Side-chain swaps in a nanobody against TolA

The target was the cell envelope integrity protein TolA from Enterobacterales: MRILIFVVLLLSGCAAPKHPRNHVNVPPPPVVTDLHSYIVGINYAITTQLFDADTYAGKTCDVRLDLDEKGQLTGLHVLTGDPSLCTAASDAVRNAKLPAPPSQEINKMLMHPVLHFAPEK

The starting binder was a nanobody: QLQLVETGGGLVKPGGSLRLSCVVSGFTFSNYIMAWVRQAPGKELEWVSSISSDDGKTYYEDSVKGRFTISTDNAKNTLYLQMSSLKPEDTAVYYCARITIIILGGKDPGLHWGQGTQVTVSS

Residues are numbered sequentially along each chain, not by an antibody scheme. All structures and outcomes described here were predicted by computation, and none was measured.

The site on TolA combined a strand, V114 to F117, with helical surfaces around L35 to T47 and E105 to M109. The nanobody's third binding loop, CDR3, ran along the strand, making backbone hydrogen bonds through I101 and I103. CDR1 and CDR2 lay near target L79 and H112, while framework W47 rested against target K108 and M109. This design served as the initial running best.

Trial 1 made the swap G110F in CDR3, where the glycine had only grazed target I39. Predicted binding was essentially unchanged, and the swap was dropped. The phenylalanine also just brushed I39, so its ring apparently found no pocket to fill. A salt bridge from binder D62 to target K108 disappeared without evident net cost.

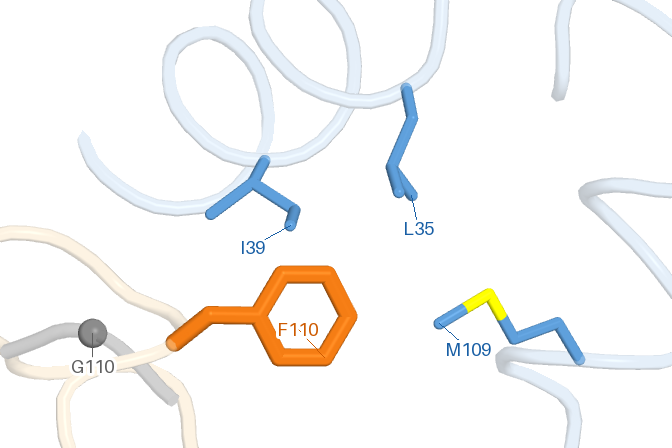
G110F near target L35, I39 and M109, with the old side chain gray, the new one orange and target residues blue. Each close-up shows one of several predicted models, with close polar atoms joined by dashes; the text follows the consensus of the predictions, so the two can differ.

Trial 2 combined I102R+G110L+L111K. Binder I102 had lightly touched target N43 and H116, G110 had grazed I39, and L111 had packed against L35. The variant was predicted to bind more weakly. It could not be placed reliably on TolA, so its contacts were unknown, although a charged lysine would plausibly be a poor partner for the nonpolar L35.

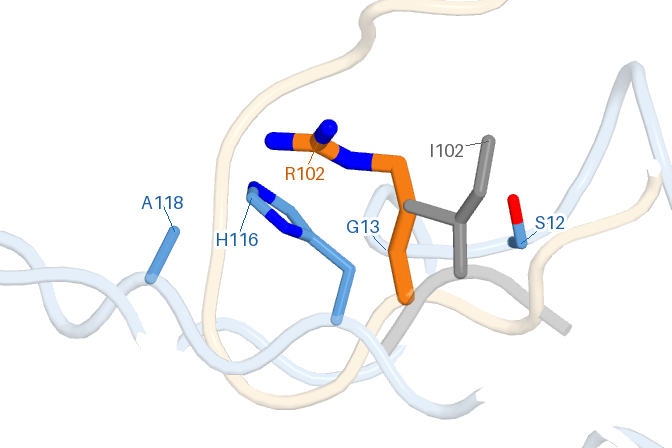
I102R with target S12, G13, H116 and A118.

Trial 3 tried N31D+P109F+G110N. In CDR1, N31 had rested on target L79; in CDR3, P109 had met target N43 and G110 had skimmed I39. The modelled interaction got weaker, and no dependable binding geometry emerged. A new charge beside a leucine, or the loss of proline's stiffness, might have been responsible.

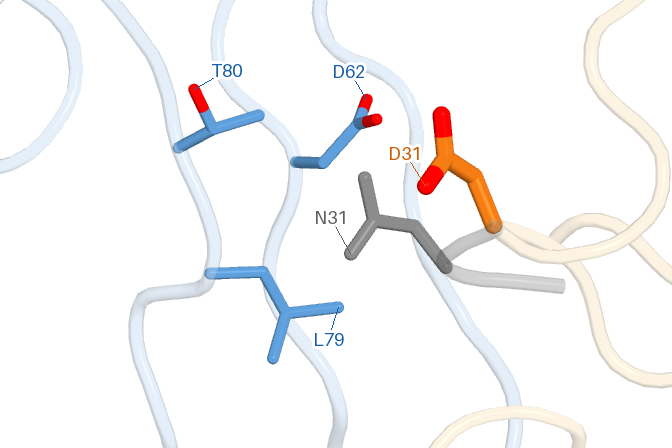
N31D, overlaid on the earlier pose, near target D62, L79 and T80.

Trial 4 changed one CDR2 residue, Y59H, whose tyrosine had leaned on target H112. It came out level in the prediction and was not kept. The binder shifted, leaving the histidine in faint contact with target K108, while binder N31 gained a hydrogen bond to target D62. Gains and losses may have cancelled.

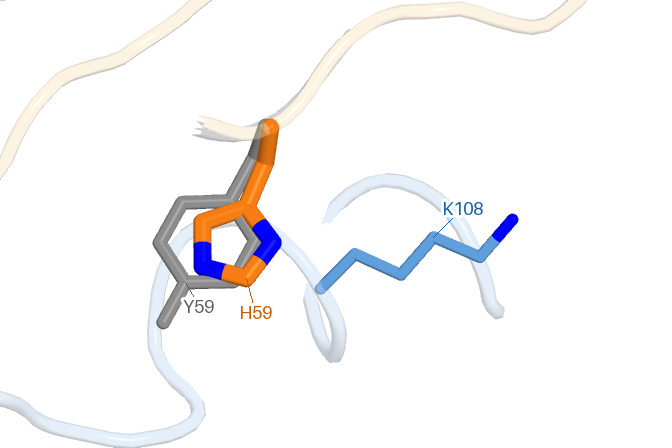
Y59H beside target K108, with the old binder overlaid on the new pose.

Trial 5 introduced I101Y+I103F+G106Y. Binder I101 had nestled among target I39, I42 and L115, and I103 against N43, I46 and F117, while G106 had scarcely reached E120. These swaps were predicted to weaken binding greatly, and the arrangement of the complex became uncertain. Aromatic rings may have been too bulky for the space the isoleucines occupied between helix and strand.

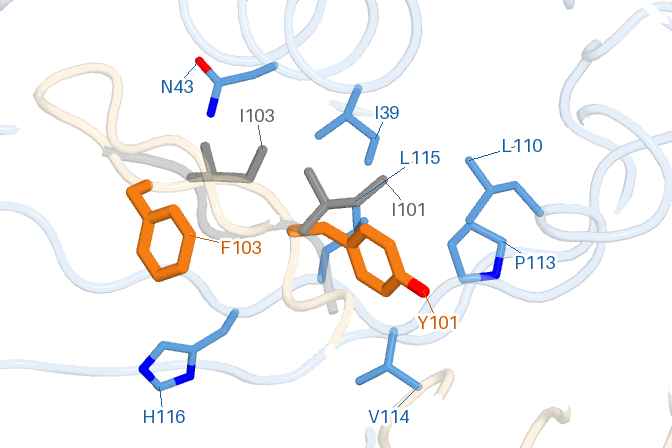
I101Y+I103F among target I39, N43, V114, L115 and H116.

Trial 6 made N31K+G105D+G106N, replacing the asparagine on target L79 and two CDR3 glycines at the fringe of target A118 and E120. The variant came out behind in the prediction, with no trustworthy contacts to explain why. Glycine allows backbone turns that other residues resist, so strain in the loop was one possibility.

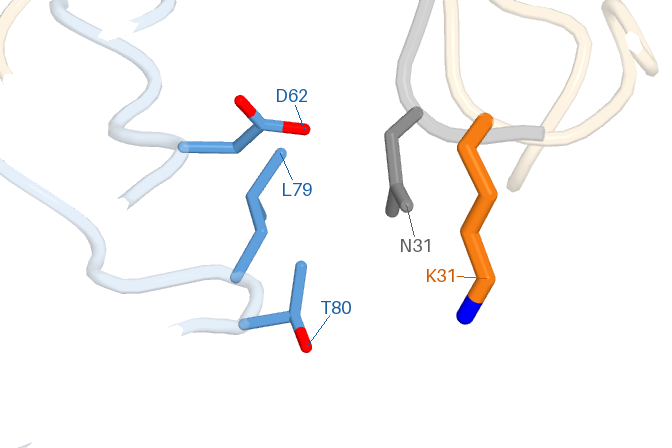
N31K, overlaid on the earlier pose, near target D62, L79 and T80.

Trial 7 tested N31I+I103S+L104I. Besides N31 on target L79 and I103 between helix and strand, this altered L104, which had lain against target T47, L50 and P119. Predicted binding weakened, and the binder's position was unresolved. A small polar serine would offer little of the packing of I103, though the other swaps could have contributed.

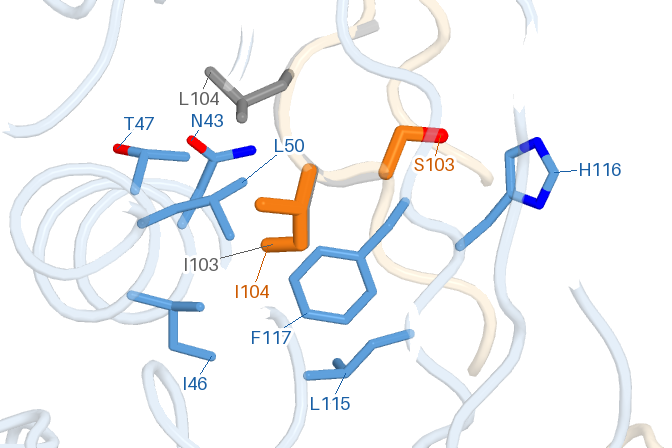
I103S+L104I with target N43, I46, T47, L50 and F117.

Trial 8 applied I103T+L104S+G105N to the stretch that had covered target I46, T47, F117 and P119. The result was predicted to bind more weakly and had no well-defined placement. Threonine keeps isoleucine's branching but is smaller and more polar, so lost hydrophobic surface was a reasonable suspect.

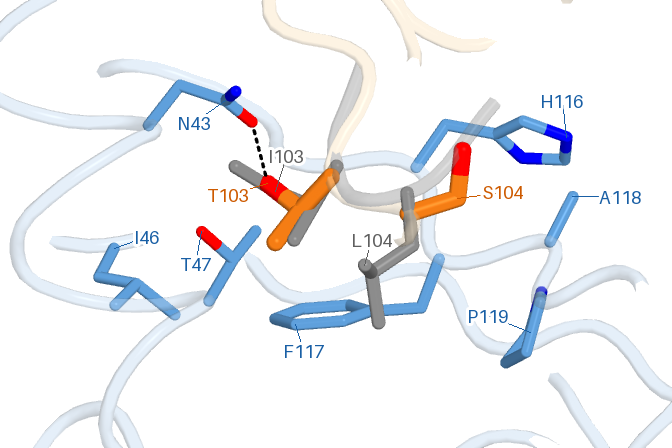
I103T+L104S with target N43, I46, T47, F117 and P119.

Trial 9 made I103H alone. The isoleucine had packed against target N43, I46 and F117 while its backbone paired with H116 and A118. The modelled interaction got much weaker. No reliable complex remained to inspect, but here the effect belonged to a single swap. A flat, polar ring probably fitted badly where an aliphatic side chain had sat, perhaps disturbing the backbone pairing too.

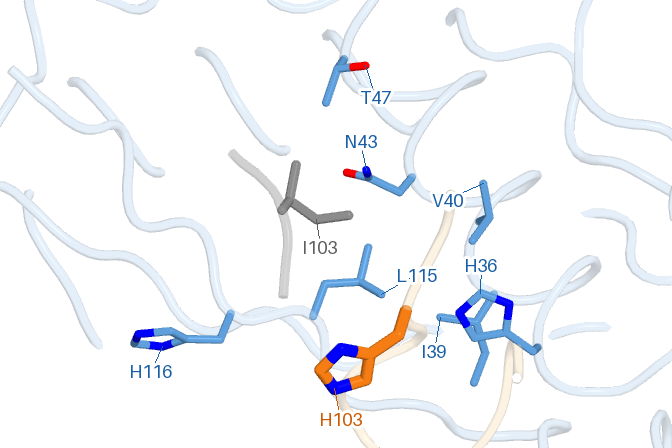
I103H, overlaid on the earlier pose, near target I39, N43, T47 and H116.

Trial 10 combined D54Y+Y59T+I101E. Binder D54 had brushed target L79, Y59 had contacted H112, and I101 had sat among I39, I42 and L115. The combination fell behind in the prediction, without a credible docking position. Burying glutamate's charge among nonpolar residues seemed the likeliest cost, although it was not tested separately.

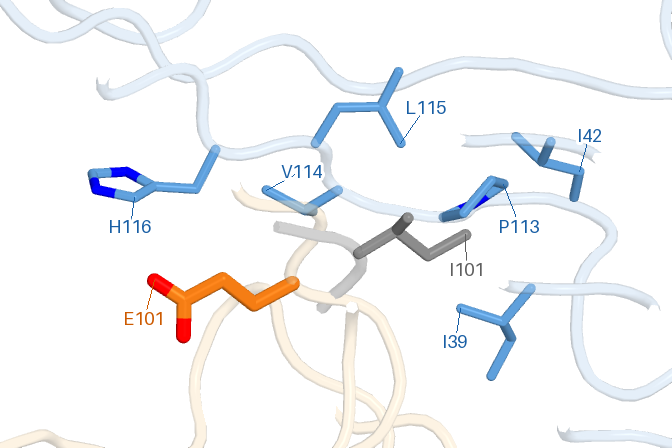
I101E with target I39, I42, V114, L115 and H116.

Trial 11 made S52Y+T100G+K107P. Neither S52 in CDR2 nor K107 in CDR3 had touched TolA consistently, and T100 had only skimmed target V114 and H116. This design was predicted to bind much more tightly and became the running best, carrying all three swaps forward.

The new Y52 packed against target R64, H112 and V114 and hydrogen-bonded to the backbone of H112, and binder N31 gained a hydrogen bond to target D62. G100 barely reached the target and P107 made no lasting contact. The tyrosine supplied the visible gain, but proline could have helped indirectly by restricting the shape of CDR3, and the trial could not separate these effects.

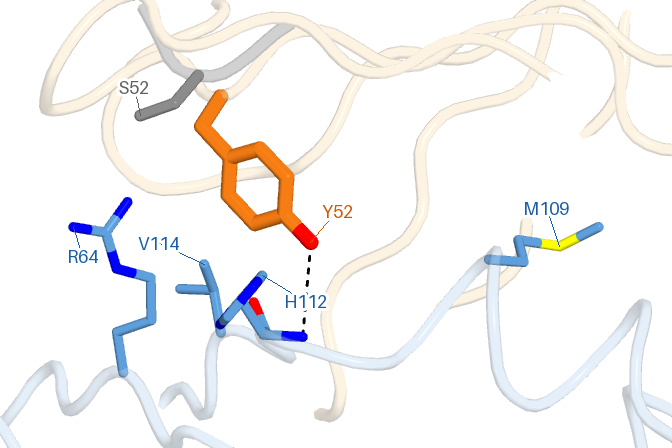
S52Y with target R64, M109, H112 and V114.

Trial 12 applied Y52S+D108Y+P109F to that design. Binder Y52 had spanned target R64, H112 and V114, D108 had lacked a steady partner, and P109 had lightly touched H36, I39 and V40. Predicted binding became far weaker, and the binder could not be positioned with confidence. Lost tyrosine contacts, two new rings crowding CDR3, or both could have accounted for this.

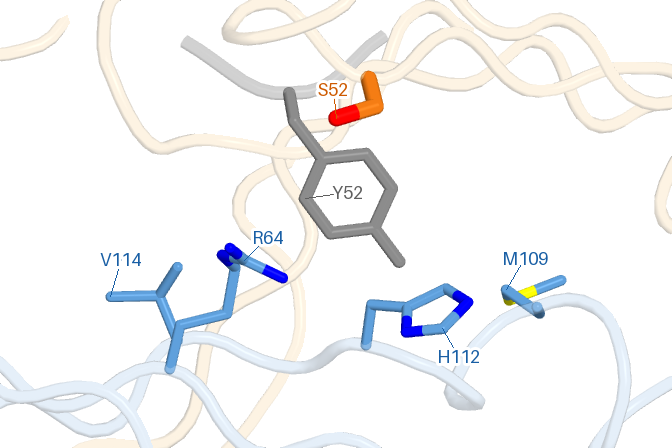
Y52S with target R64, M109, H112 and V114.

Trial 13 tried Y32F+D54I+I103W. Binder Y32 had grazed target V114 and H116, D54 had by now formed a salt bridge with R64 and packed against L79, and I103 had contacted N43 and F117. The variant came out far behind in the prediction, its geometry uncertain. Tryptophan was probably too large for position 103, and isoleucine at 54 could not preserve the charge pair.

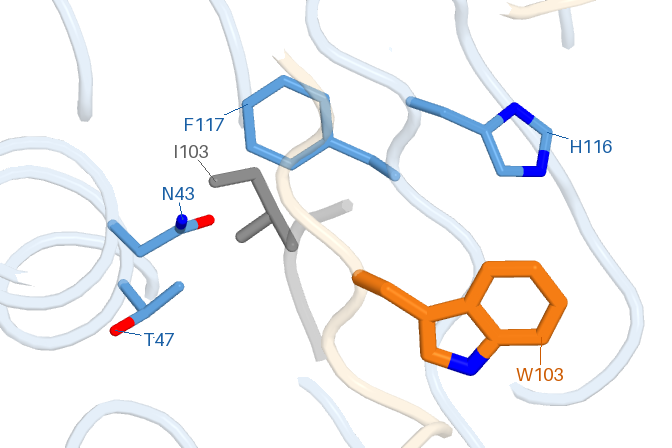
I103W with target N43, T47, H116 and F117.

Trial 14 introduced D54Y+G105Y+G106Y, replacing the aspartate paired with target R64 and the glycines bordering target E120. The modelled interaction got much weaker. Yet Y105 packed against target A118 and E120 and hydrogen-bonded to the latter, Y106 reached target V26 and V40, and Y54 still met L79. Against this, the salt bridge vanished, as did the hydrogen bonds from binder N31 to target D62 and from binder I103 to target A118. The added packing apparently could not repay those losses.

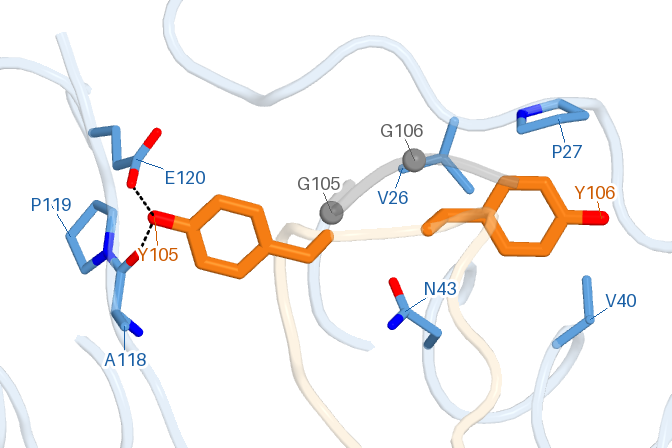
G105Y+G106Y near target V26, V40, A118 and E120, with the old binder overlaid on the new pose.

Trial 15 made the CDR1 swap F29Y, at a phenylalanine with no steady target contact. It was predicted to strengthen binding and joined the running best. Y29 now packed against target H116, perhaps because the hydroxyl favored a more exposed position for the ring. Elsewhere, binder V37 replaced I99 against target M109, and binder E46 and E61 no longer sat close to the like-charged target E105.

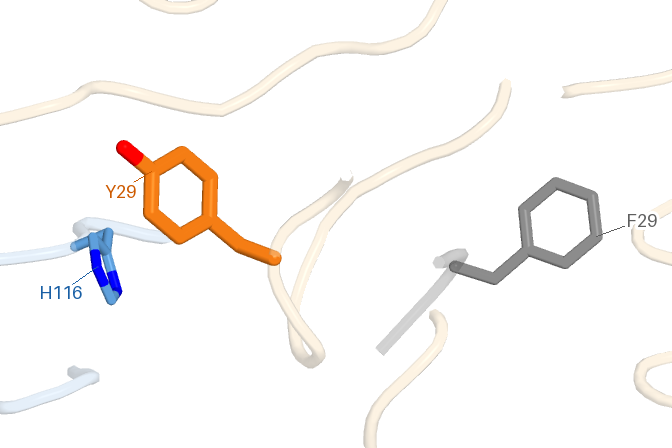
F29Y beside target H116, with the old binder overlaid on the new pose.

Trial 16 tested Y29F+Y52S+D54S. Binder Y29 had rested on target H116, Y52 on R64, H112 and V114, and D54 had paired with R64. The variant was predicted to bind far more weakly. None of the replacements held a steady contact, and hydrogen bonds from binder N31 and W47 were lost too. Stripping contacts from CDR1 and CDR2 together probably loosened that whole side of the interface.

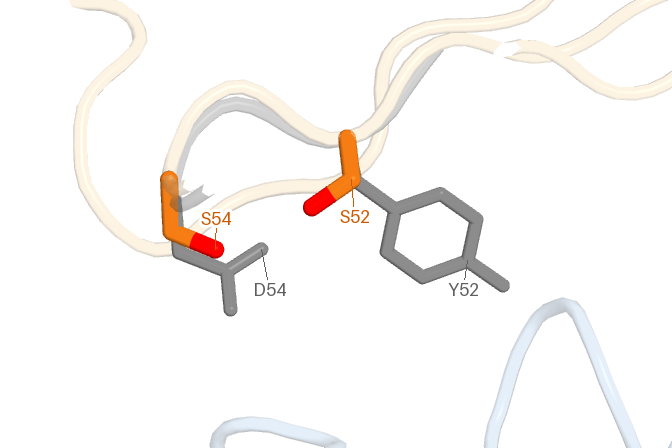
Y52S+D54S, with the old binder overlaid on the new pose and no target residue near enough to draw.

Trial 17 combined Y52S+G100T+L104G. Binder Y52 had covered target R64, H112 and V114, G100 had grazed V114, and L104 had packed against T47, L50 and P119 while bonding to the backbone of E120. The design came out ahead in the prediction and became the running best.

S52 and G104 made only glancing contacts, but T100 packed against target H116, and binder I33, D54 and I99 gained packing with target P113, R64 and M109, respectively. A flexible glycine at 104 and a strand-favoring threonine at 100 may have let the binder settle more closely. Whatever the cause, Y52 and L104 were dispensable in this combination.

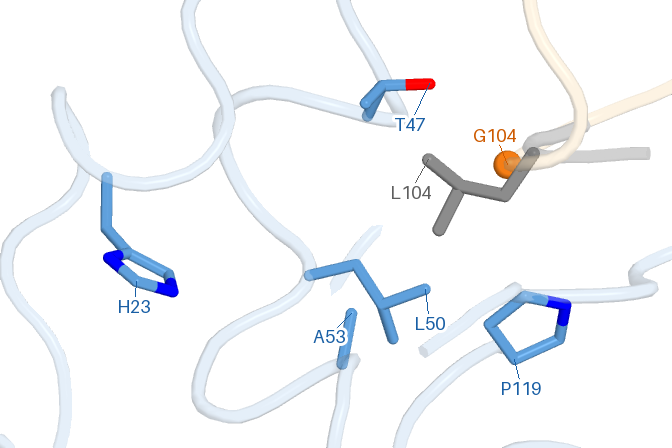
L104G with target T47, L50 and P119.

Trial 18 made Y29F+G105R+D108Y. Binder Y29 had lain against target H116, G105 had brushed A118 and E120, and D108 had made no consistent contact. The swaps were predicted to weaken binding sharply, leaving no reliable picture of the complex. Losing the Y29 hydroxyl probably contributed, given trial 15, though the CDR3 swaps may also have distorted that loop.

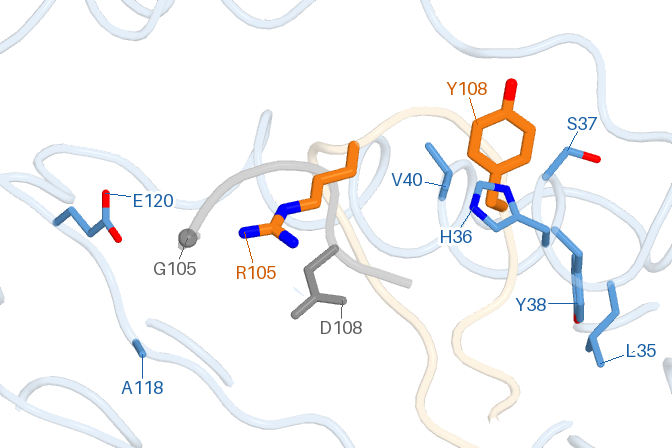
G105R+D108Y, overlaid on the earlier pose, near target H36, V40, A118 and E120.

The best design overall was that of trial 17: QLQLVETGGGLVKPGGSLRLSCVVSGFTYSNYIMAWVRQAPGKELEWVSSISSDDGKTYYEDSVKGRFTISTDNAKNTLYLQMSSLKPEDTAVYYCARITIIIGGGPDPGLHWGQGTQVTVSS

It differed from the start by F29Y+L104G+K107P, positions 52 and 100 having reverted. It was predicted to bind much more tightly than the starting nanobody, with a confidently modelled interface.

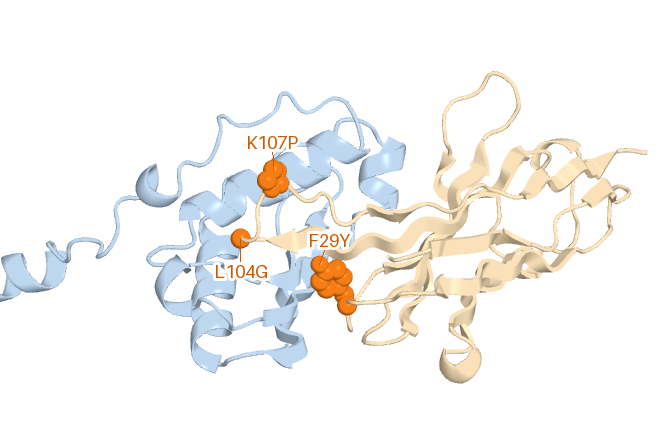
The final complex, with TolA pale blue, the binder pale orange and side chains that differ from the start as orange spheres.

The predictions favored a binder whose CDR3 paired with the backbone of target V114, H116 and A118 and placed isoleucines at 101 and 103 against the hydrophobic surface between helix and strand. Every variant with an aromatic, polar or charged residue at either position fell behind, though only I103H was tested alone. Around this core, they favored tyrosine at 29 against target H116, aspartate at 54 and 55 opposite target R64, and asparagine at 31 bonded to target D62, with framework W47 on target K108 and M109. Of these, only the tyrosine had the support of a single swap.

Further along CDR3, the favored design carried glycines at 104 to 106 and proline at 107, suggesting that loop shape mattered more there than added contact. The changes to avoid, on this computed evidence, were replacing either core isoleucine and, less certainly, giving up the D54 salt bridge or putting larger side chains at binder positions 105, 106, 108 and 109.